Side-chain changes in a minibinder against a TerB family protein

The target was a bacterial tellurite resistance protein of the TerB family. Its binding site was a mostly helical surface, where leucines and a phenylalanine lay among polar residues, with loops contributing acidic side chains.

Target sequence: MSQQYFSEDEWATLLQTPNMVIMAMTLADKTDPVSFLQETQAAIQIVANEQNRPDLTSDLAKSLTASMKEIDAKDSLQGEQLLLKKQFELLGILQNLKNASEGRKTTLDHFKQVGLILGNKVTAVQAREFKDWILSMARQIAEAVKEGGLFGIGGERISRDESEMLKAIEKALDVKI

The binder was a 63-residue minibinder that met this site with two helices and the loop between them.

Starting sequence: MTEREKQKIRLLKFSEDAVALAKELIKKYRENYPDISKENLEYLLNYERKAKRALAEAKARYA

Predicted starting complex, target first:
């Protein structure tokens, strides 16, 4: 499953999926610049780990990952420079938002567009595999960025706001075949 | 335009924009976060230093 299977606009939308997962999970936290940079640093690493997961089943996720690596290779970015670029992209998104509510709407609108692309372009199995990958990344990021939240005592591993966002992402991705 | 020229434009633009954003973050820090520690200020200063290093490296690569 290659980028030629999708329109340029559809592929560009799909390529933004990791950034939108990170933004969705971080927007419920403190918005000061240090907290945002620290949380995105952790989130970027989680996305990288998921992209390199040896048991990854989604061919679309593999193809997106390959395209992102090709883009990074063209710019000769690795290590600290690559982290800086990825954080700059996320911080730019944050700086253009009026408030957290606009950010949540923007990310959910993105996931609705992903759901529509999947419903129109891939099989139900391929769509489920890609959605599961998105939700796996989102859950891991939520667990990593729950700094100072509900304290997690009593079995909670993520904040209530992050749990509600995870459900909203799944609903936004859930288009009928 | 050659692929090397496209790469140069992208890297210089990214690097210049990253330096400008880092400066704006530090300005916002001093205006809006008086209670944030010296460690957090140093984190932002280090981020600016990384951005400036990236710009210097981009200029050197494509000089």
């Amino acid at each position: 499953m290659s980028q030629q299977y999708f329109s340029e606009d559809e592929w560009a939308t799909l390529l933004q999926t990791p950034n939108m997962v990170i933004m969705a999970m971080t927007l419920a936290d403190k918005t000061d610049p240090v907290s945002f940079l620290q949380e995105t640093q952790a989130a970027i690493q989680i996305v990288a780990n998921e992209q390199n997961r040896p048991d990854l089943t989604s061919d679309l996720a593999k193809s997106l990952t390959a395209s992102m690596k090709e883009i990074d290779a063209k710019d000769s970015l690795q290590g600290e420079q690559l982290l800086l670029k990825k954080q700059f992209e996320l911080l730019g998104i944050l700086q253009n938002l009026k408030n957290a509510s606009e950010g949540r709407k923007t990310t959910l609108d993105h996931f609705k567009q992903v759901g529509l692309i999947l419903g129109n372009k891939v099989t139900a199995v391929q769509a489920r595999e890609f959605k599961d990958w998105i939700l796996s990344m989102a859950r891991q990021i939520a667990e990593a960025v729950k700094e100072g939240g509900l304290f997690g005592i009593g079995g909670e591993r993520i904040s209530r706001d992050e749990s509600e966002m995870l459900k909203a992402i799944e609903k936004a991705l859930d288009v009928k075949i | 335009m050659t692929e090397r020229e496209k790469q140069k434009i992208r890297l210089l633009k990214f690097s210049e924009d990253a330096v400008a954003l880092a400066k704006e973050l530090i300005k916002k820090y001093r205006e809006n976060y008086p209670d944030i520690s010296k460690e957090n200020l140093e984190y932002l200063l280090n981020y600016e230093r990384k951005a400036k290093r990236a710009l210097a490296e981009a200029k050197a690569r494509y000089a």

All structures and binding effects described here were computed, and none was measured. Each round altered the reference, meaning the best design so far, and was judged against it.

In round 1, Q7→D seemed unfavorable to predicted binding. On the binder's first helix, glutamine had hydrogen-bonded to the backbone of target K74 and rested against target D75. With aspartate, the binder could not be placed reliably. The new side chain could not donate that hydrogen bond and may also have been repelled by D75. Glutamine stayed.

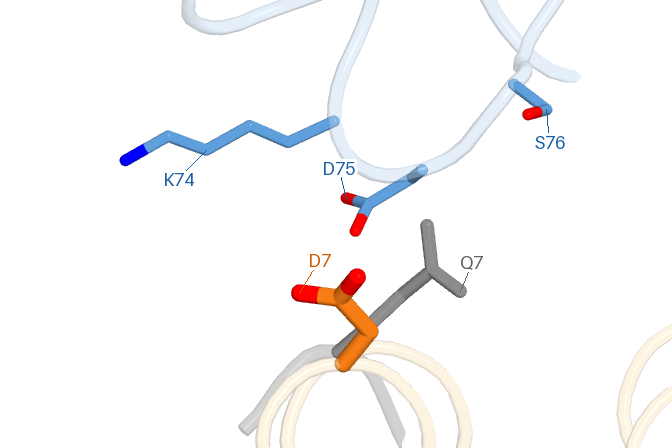
Q7→D beside target K74, D75 and S76, with the old side chain in gray, the new one in orange and target residues in blue. Each close-up shows one of several predicted models, with close polar atoms joined by dashes; a bond that most other predictions lack is treated as absent in the text.

In round 2, E57→Y likely left predicted complex formation about the same. The glutamate, on the second helix, had hydrogen-bonded to target Q81. Tyrosine leaned against Q81 instead, while binder R61 lost its hydrogen bond to the backbone of target D75. The new packing may have roughly offset these losses, and the reference was unchanged.

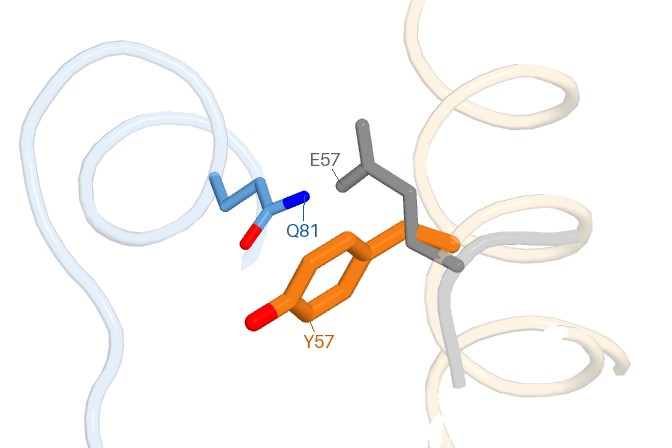
E57→Y with target Q81.

Upon E57→F in round 3, the complex was predicted to form about as readily as before. Phenylalanine also traded the hydrogen bond to target Q81 for packing, and binder R61 again lost its backbone bond. The similar behavior of the two rings suggested that tyrosine's hydroxyl had added little. Glutamate was retained.

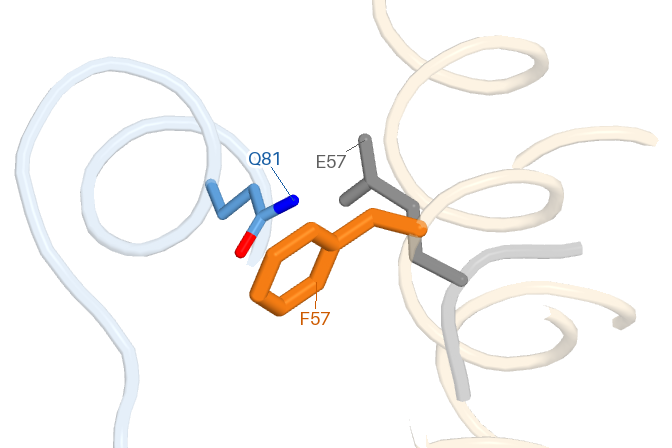
E57→F with target Q81.

My read on Y47→S, in round 4, was a probable loss in predicted affinity. From the middle of the second helix, tyrosine had lain against target L37 and L84. The serine variant gave no dependable binding arrangement and was dropped. A small polar side chain presumably could not cover those leucines as a ring did.

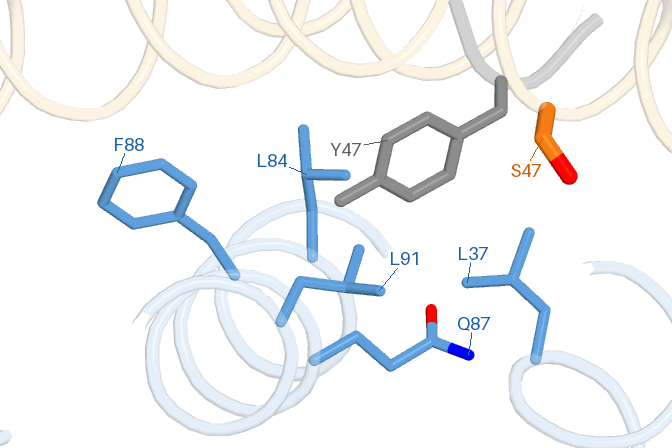
Y47→S among target L37, L84, Q87, F88 and L91.

Under F14→Y in round 5, the binder's computed affinity hardly moved. This first-helix phenylalanine had touched target L84, K85 and F88. Tyrosine kept K85 and F88 but lost L84. The position apparently had room for a hydroxyl without profiting from it, and phenylalanine remained.

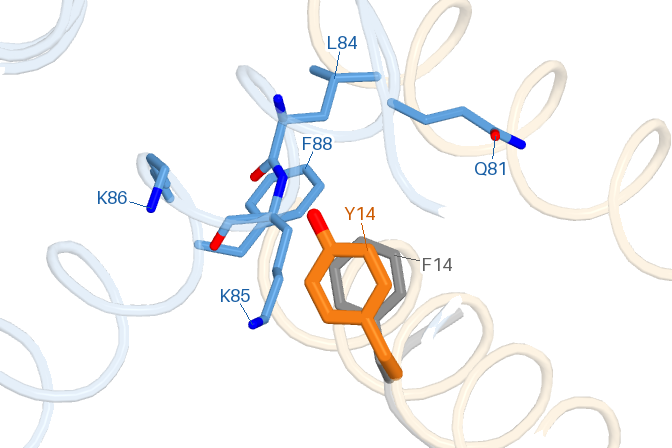
F14→Y near target L84, K85 and F88.

After F14→I in round 6, the modelled interface was plausibly as stable as before. Of the ring's former partners, isoleucine reached only target K85. Binder Q7 also stopped packing against target D75, binder L11 left target L77, and binder R61 lost its backbone hydrogen bond. The thinner contacts did not explain the even outcome, although a ring was evidently not essential here. The reference stood.

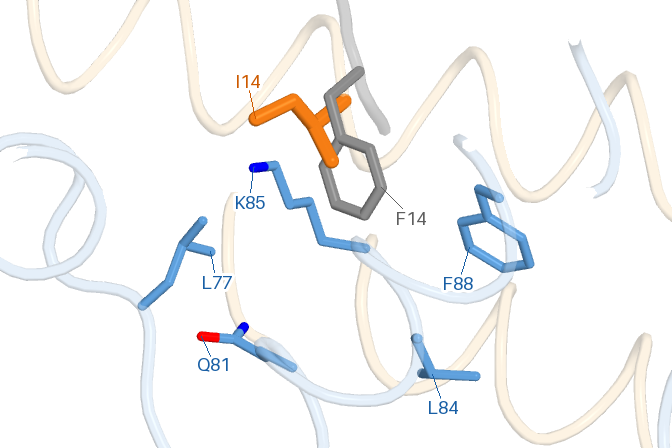
F14→I near target L77, L84, K85 and F88.

In round 7, F14→D appeared to work against predicted binding. Where phenylalanine had sat against target L84, K85 and F88, aspartate left the complex without a trustworthy structure, and it was not kept. Since tyrosine and isoleucine had been tolerated, the position probably needed some nonpolar bulk. A short charged group is costly to shield from water, even with a lysine nearby.

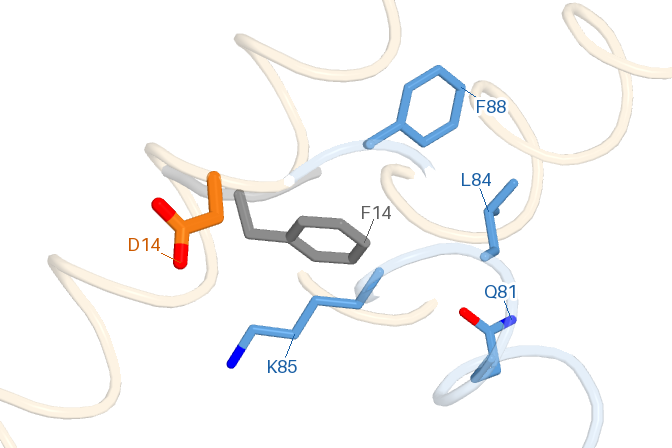
F14→D near target Q81, L84, K85 and F88.

In round 8, A54→F was predicted to favor complex formation by a wide margin. The alanine, on the second helix, had only grazed target Q81 and L84. Phenylalanine settled against target L77, Q81, L84, K85 and F88, probably filling space that a methyl group had left open. Glutamine and lysine can help line such a pocket, because their polar tips sit on nonpolar stems.

Elsewhere, binder Q7 gained a hydrogen bond to target S76, and binder F14 and L21 reached target E89 and G92, respectively. Binder D17 and L21 came away from target F88, and binder Y43 lost its hydrogen bond to target Q41. This variant became the reference.

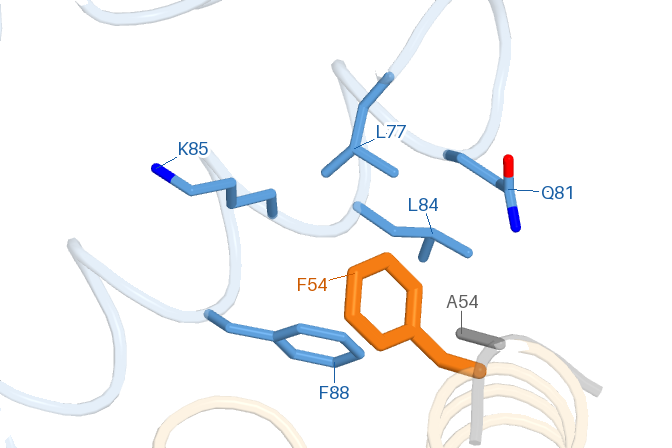
A54→F among target L77, Q81, L84, K85 and F88.

Upon L21→D in round 9, the modelled complex formed more readily. The first-helix leucine had contacted target L91, G92 and Q95. Aspartate kept L91 and Q95 and added a backbone-mediated hydrogen bond with Q95, which suggested that this spot suited a polar residue. Binder Y47 also gained contact with target L91, while binder Q7 lost its contacts with target D75 and S76, and binder F54 left target L84. With so much shifting, the new bond was only one possible cause. D21 was carried forward alongside F54.

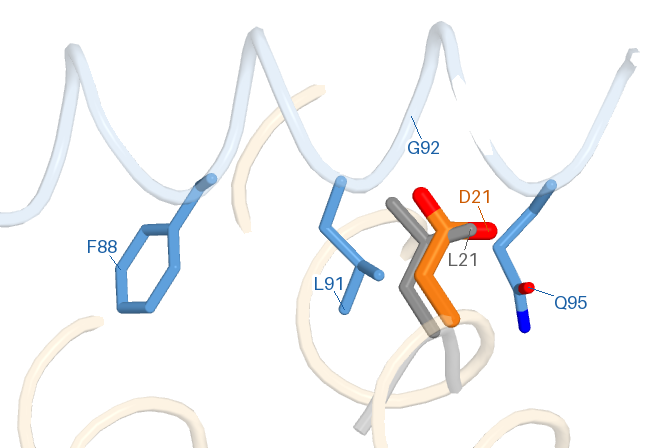
L21→D beside target F88, L91, G92 and Q95.

Round 10 combined Q7→K, L11→K and A51→S, and I read the prediction as a large loss in affinity. In the reference, binder Q7 had rested on target K74, binder L11 had brushed target D75, and binder A51, on the second helix, had sat against target F88. The variant had no reliable placement and was discarded. Positive charge near K74 or a hydroxyl against F88 could have hurt, but this round could not separate the changes.

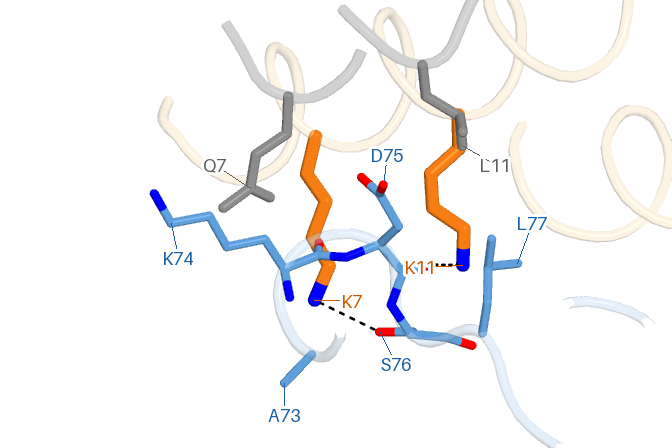
Q7→K and L11→K along target A73 to L77.

Under A18→P, A22→T and N40→D in round 11, predicted affinity fell steeply. On the first helix, proline kept alanine's contact with target F88, and threonine, like the alanine before it, scarcely reached target L91. On the second, aspartate kept asparagine's contact with target V34 but brought a negative charge close to target D32. Binder Y47 exchanged target L91 for L84 and a hydrogen bond to Q87, and binder K50 gained a salt bridge with target E80. Charge repulsion and proline's tendency to disrupt helices were both plausible causes, though neither was isolated. None of the changes was kept.

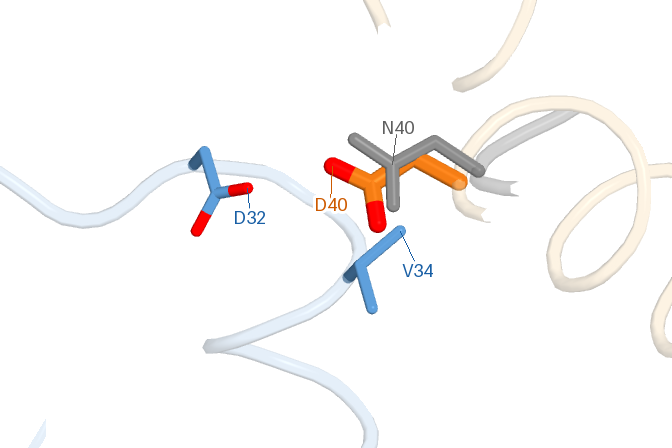
N40→D beside target D32 and V34.

After L11→K alone, in round 12, the computed interface was plausibly less stable. Leucine had made only glancing contact with target D75, whereas lysine formed a salt bridge with it, so the contacts did not account for the result. One possibility was that the ion pair failed to repay the cost of removing water and immobilizing a flexible side chain. Leucine stayed.

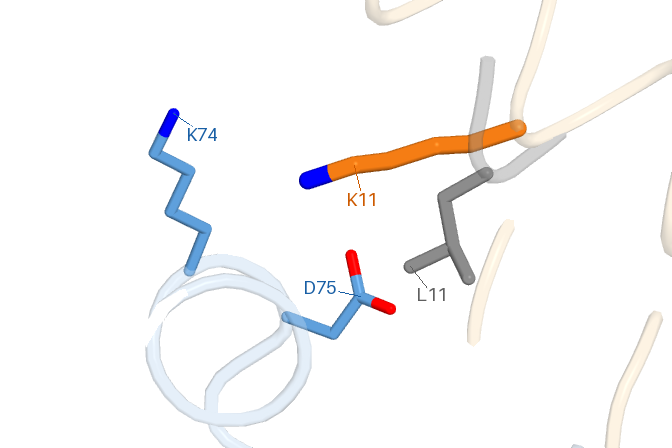
L11→K beside target K74 and D75.

In round 13, Y47→F seemed inconsequential for predicted binding. Both rings lay against target L37, Q87, F88 and L91. Together with the earlier serine result, this suggested that the ring did the work and the hydroxyl was dispensable. The reference was left as it was.

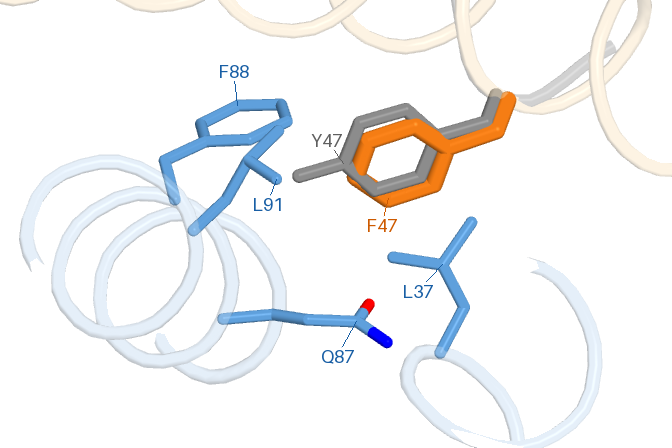
Y47→F among target L37, Q87, F88 and L91.

In round 14, K28→L, Y43→T and Y47→M together likely disfavored formation of the modelled complex. The first-helix lysine had skimmed target Q95, and leucine found no lasting partner. On the second helix, threonine kept target L37 and Q38 and hydrogen-bonded to the latter, but gave up target V34. Methionine held target Q87 and F88 while losing L37 and L91.

Binder Q7 and R10 gained contacts along target K74 to S76, but binder D21 lost its hydrogen bond and binder L25 left target P33 and L37. Poorer coverage of nonpolar surface may have caused the decline, though no single change could be blamed. The set was dropped.

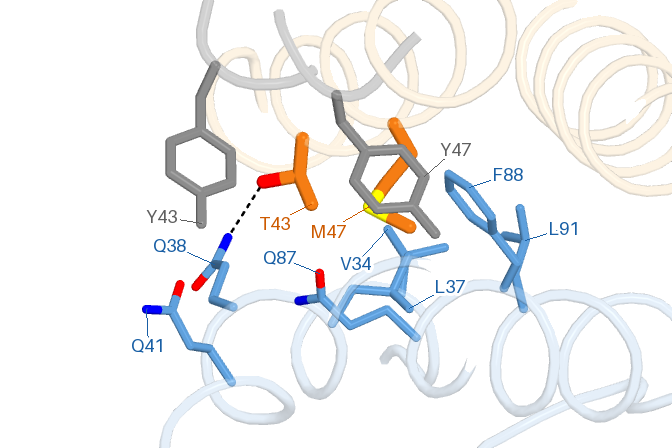
Y47→M and Y43→T near target V34, L37, Q38, Q87, F88 and L91.

Under R10→Y in round 15, expected affinity stayed about level. The first-helix arginine had been in faint contact with target K74, while tyrosine lay against target K85 and hydrogen-bonded to it. These added contacts brought no clear benefit, and arginine remained.

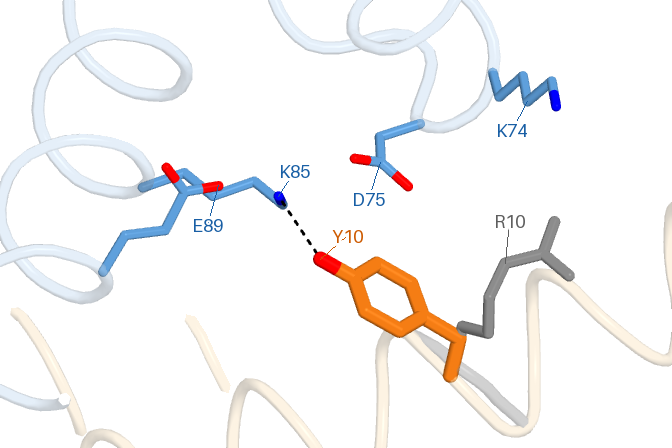
R10→Y near target K74, D75, K85 and E89.

After Y29→S, Y47→F and A58→M in round 16, the predicted interface was plausibly more stable. Late in the first helix, tyrosine had covered target P33 and V34, whereas serine only just reached P33. Binder F47 preserved tyrosine's contacts. Farther along the second helix, methionine met target L77, where alanine had lacked a steady partner. Binder Q7 regained target D75 and its hydrogen bond to S76, and binder R10 hydrogen-bonded to the backbone of target K74.

Because Y47→F alone had been neutral, the gain probably involved one or both of the other changes. Methionine's reach to L77 was a reasonable explanation, but it was not tested alone. All three changes entered the reference.

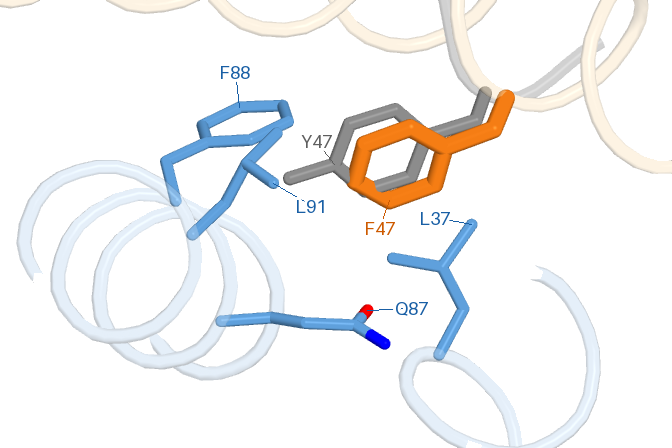
Y47→F with target L37, Q87, F88 and L91.

Upon A22→E in round 17, the complex was expected to form about as readily as before. Alanine had lightly touched target L91, and glutamate made similarly slight contact with target L37 and L91. Binder L25 gained target Q95, while binder Q7 and R10 lost the contacts they had just acquired. Position 22 seemed peripheral enough to tolerate a charge, and the change was not adopted.

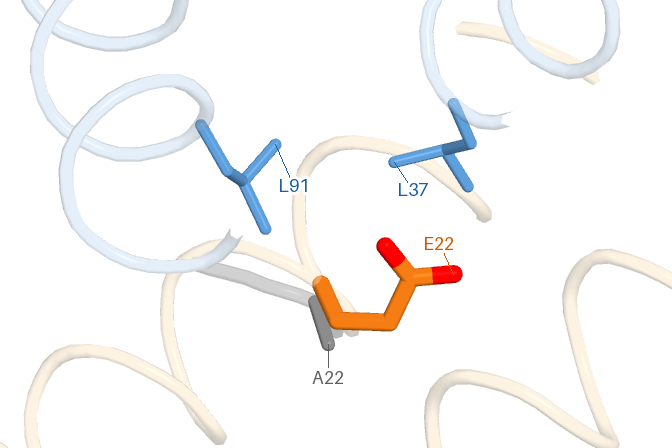
A22→E beside target L37 and L91.

The best design overall was the reference from round 16, carrying L21→D, Y29→S, Y47→F, A54→F and A58→M. It was predicted to bind far better than the start, and its interface was modelled with confidence.

Final sequence: MTEREKQKIRLLKFSEDAVADAKELIKKSRENYPDISKENLEYLLNFERKAKRFLAEMKARYA

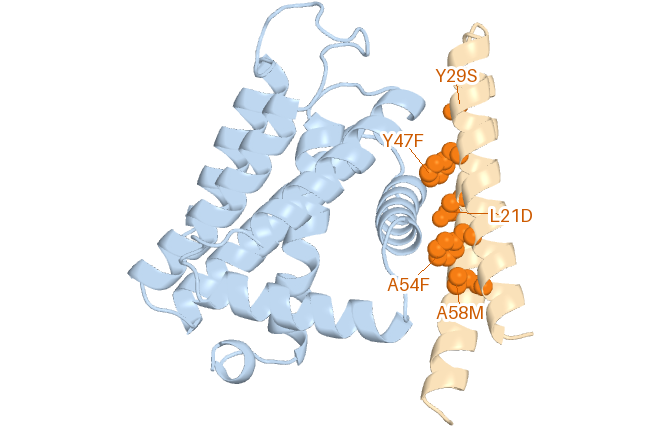
The whole final complex, with the target in pale blue, the binder in pale orange and side chains that differ from the start as orange spheres.

Taken together, the predictions favored a binder that surrounded target F88 and the nearby leucines with nonpolar side chains. The clearest preference was for phenylalanine at binder position 54, spanning target L77 and F88. Binder position 47 suited either tyrosine or phenylalanine, and position 14 accepted either ring or isoleucine. In the best design, binder A18 and A51 sat against target F88, binder M58 met target L77, and binder L25, Y43 and L44 covered the patch formed by target P33, V34 and L37, although these residues were not tested singly.

Around that core, the predictions favored polar binder residues in particular places: glutamine at 7, facing target K74 to S76, and aspartate at 21, facing target Q95. Aromatic rings at binder positions 10 and 57 offered no clear advantage. The predictions argued against aspartate at binder positions 7 and 14, serine at 47, and lysine at 11 despite its salt bridge. On the less direct evidence of combined changes, they also discouraged a proline within the first helix and an acidic side chain beside target D32.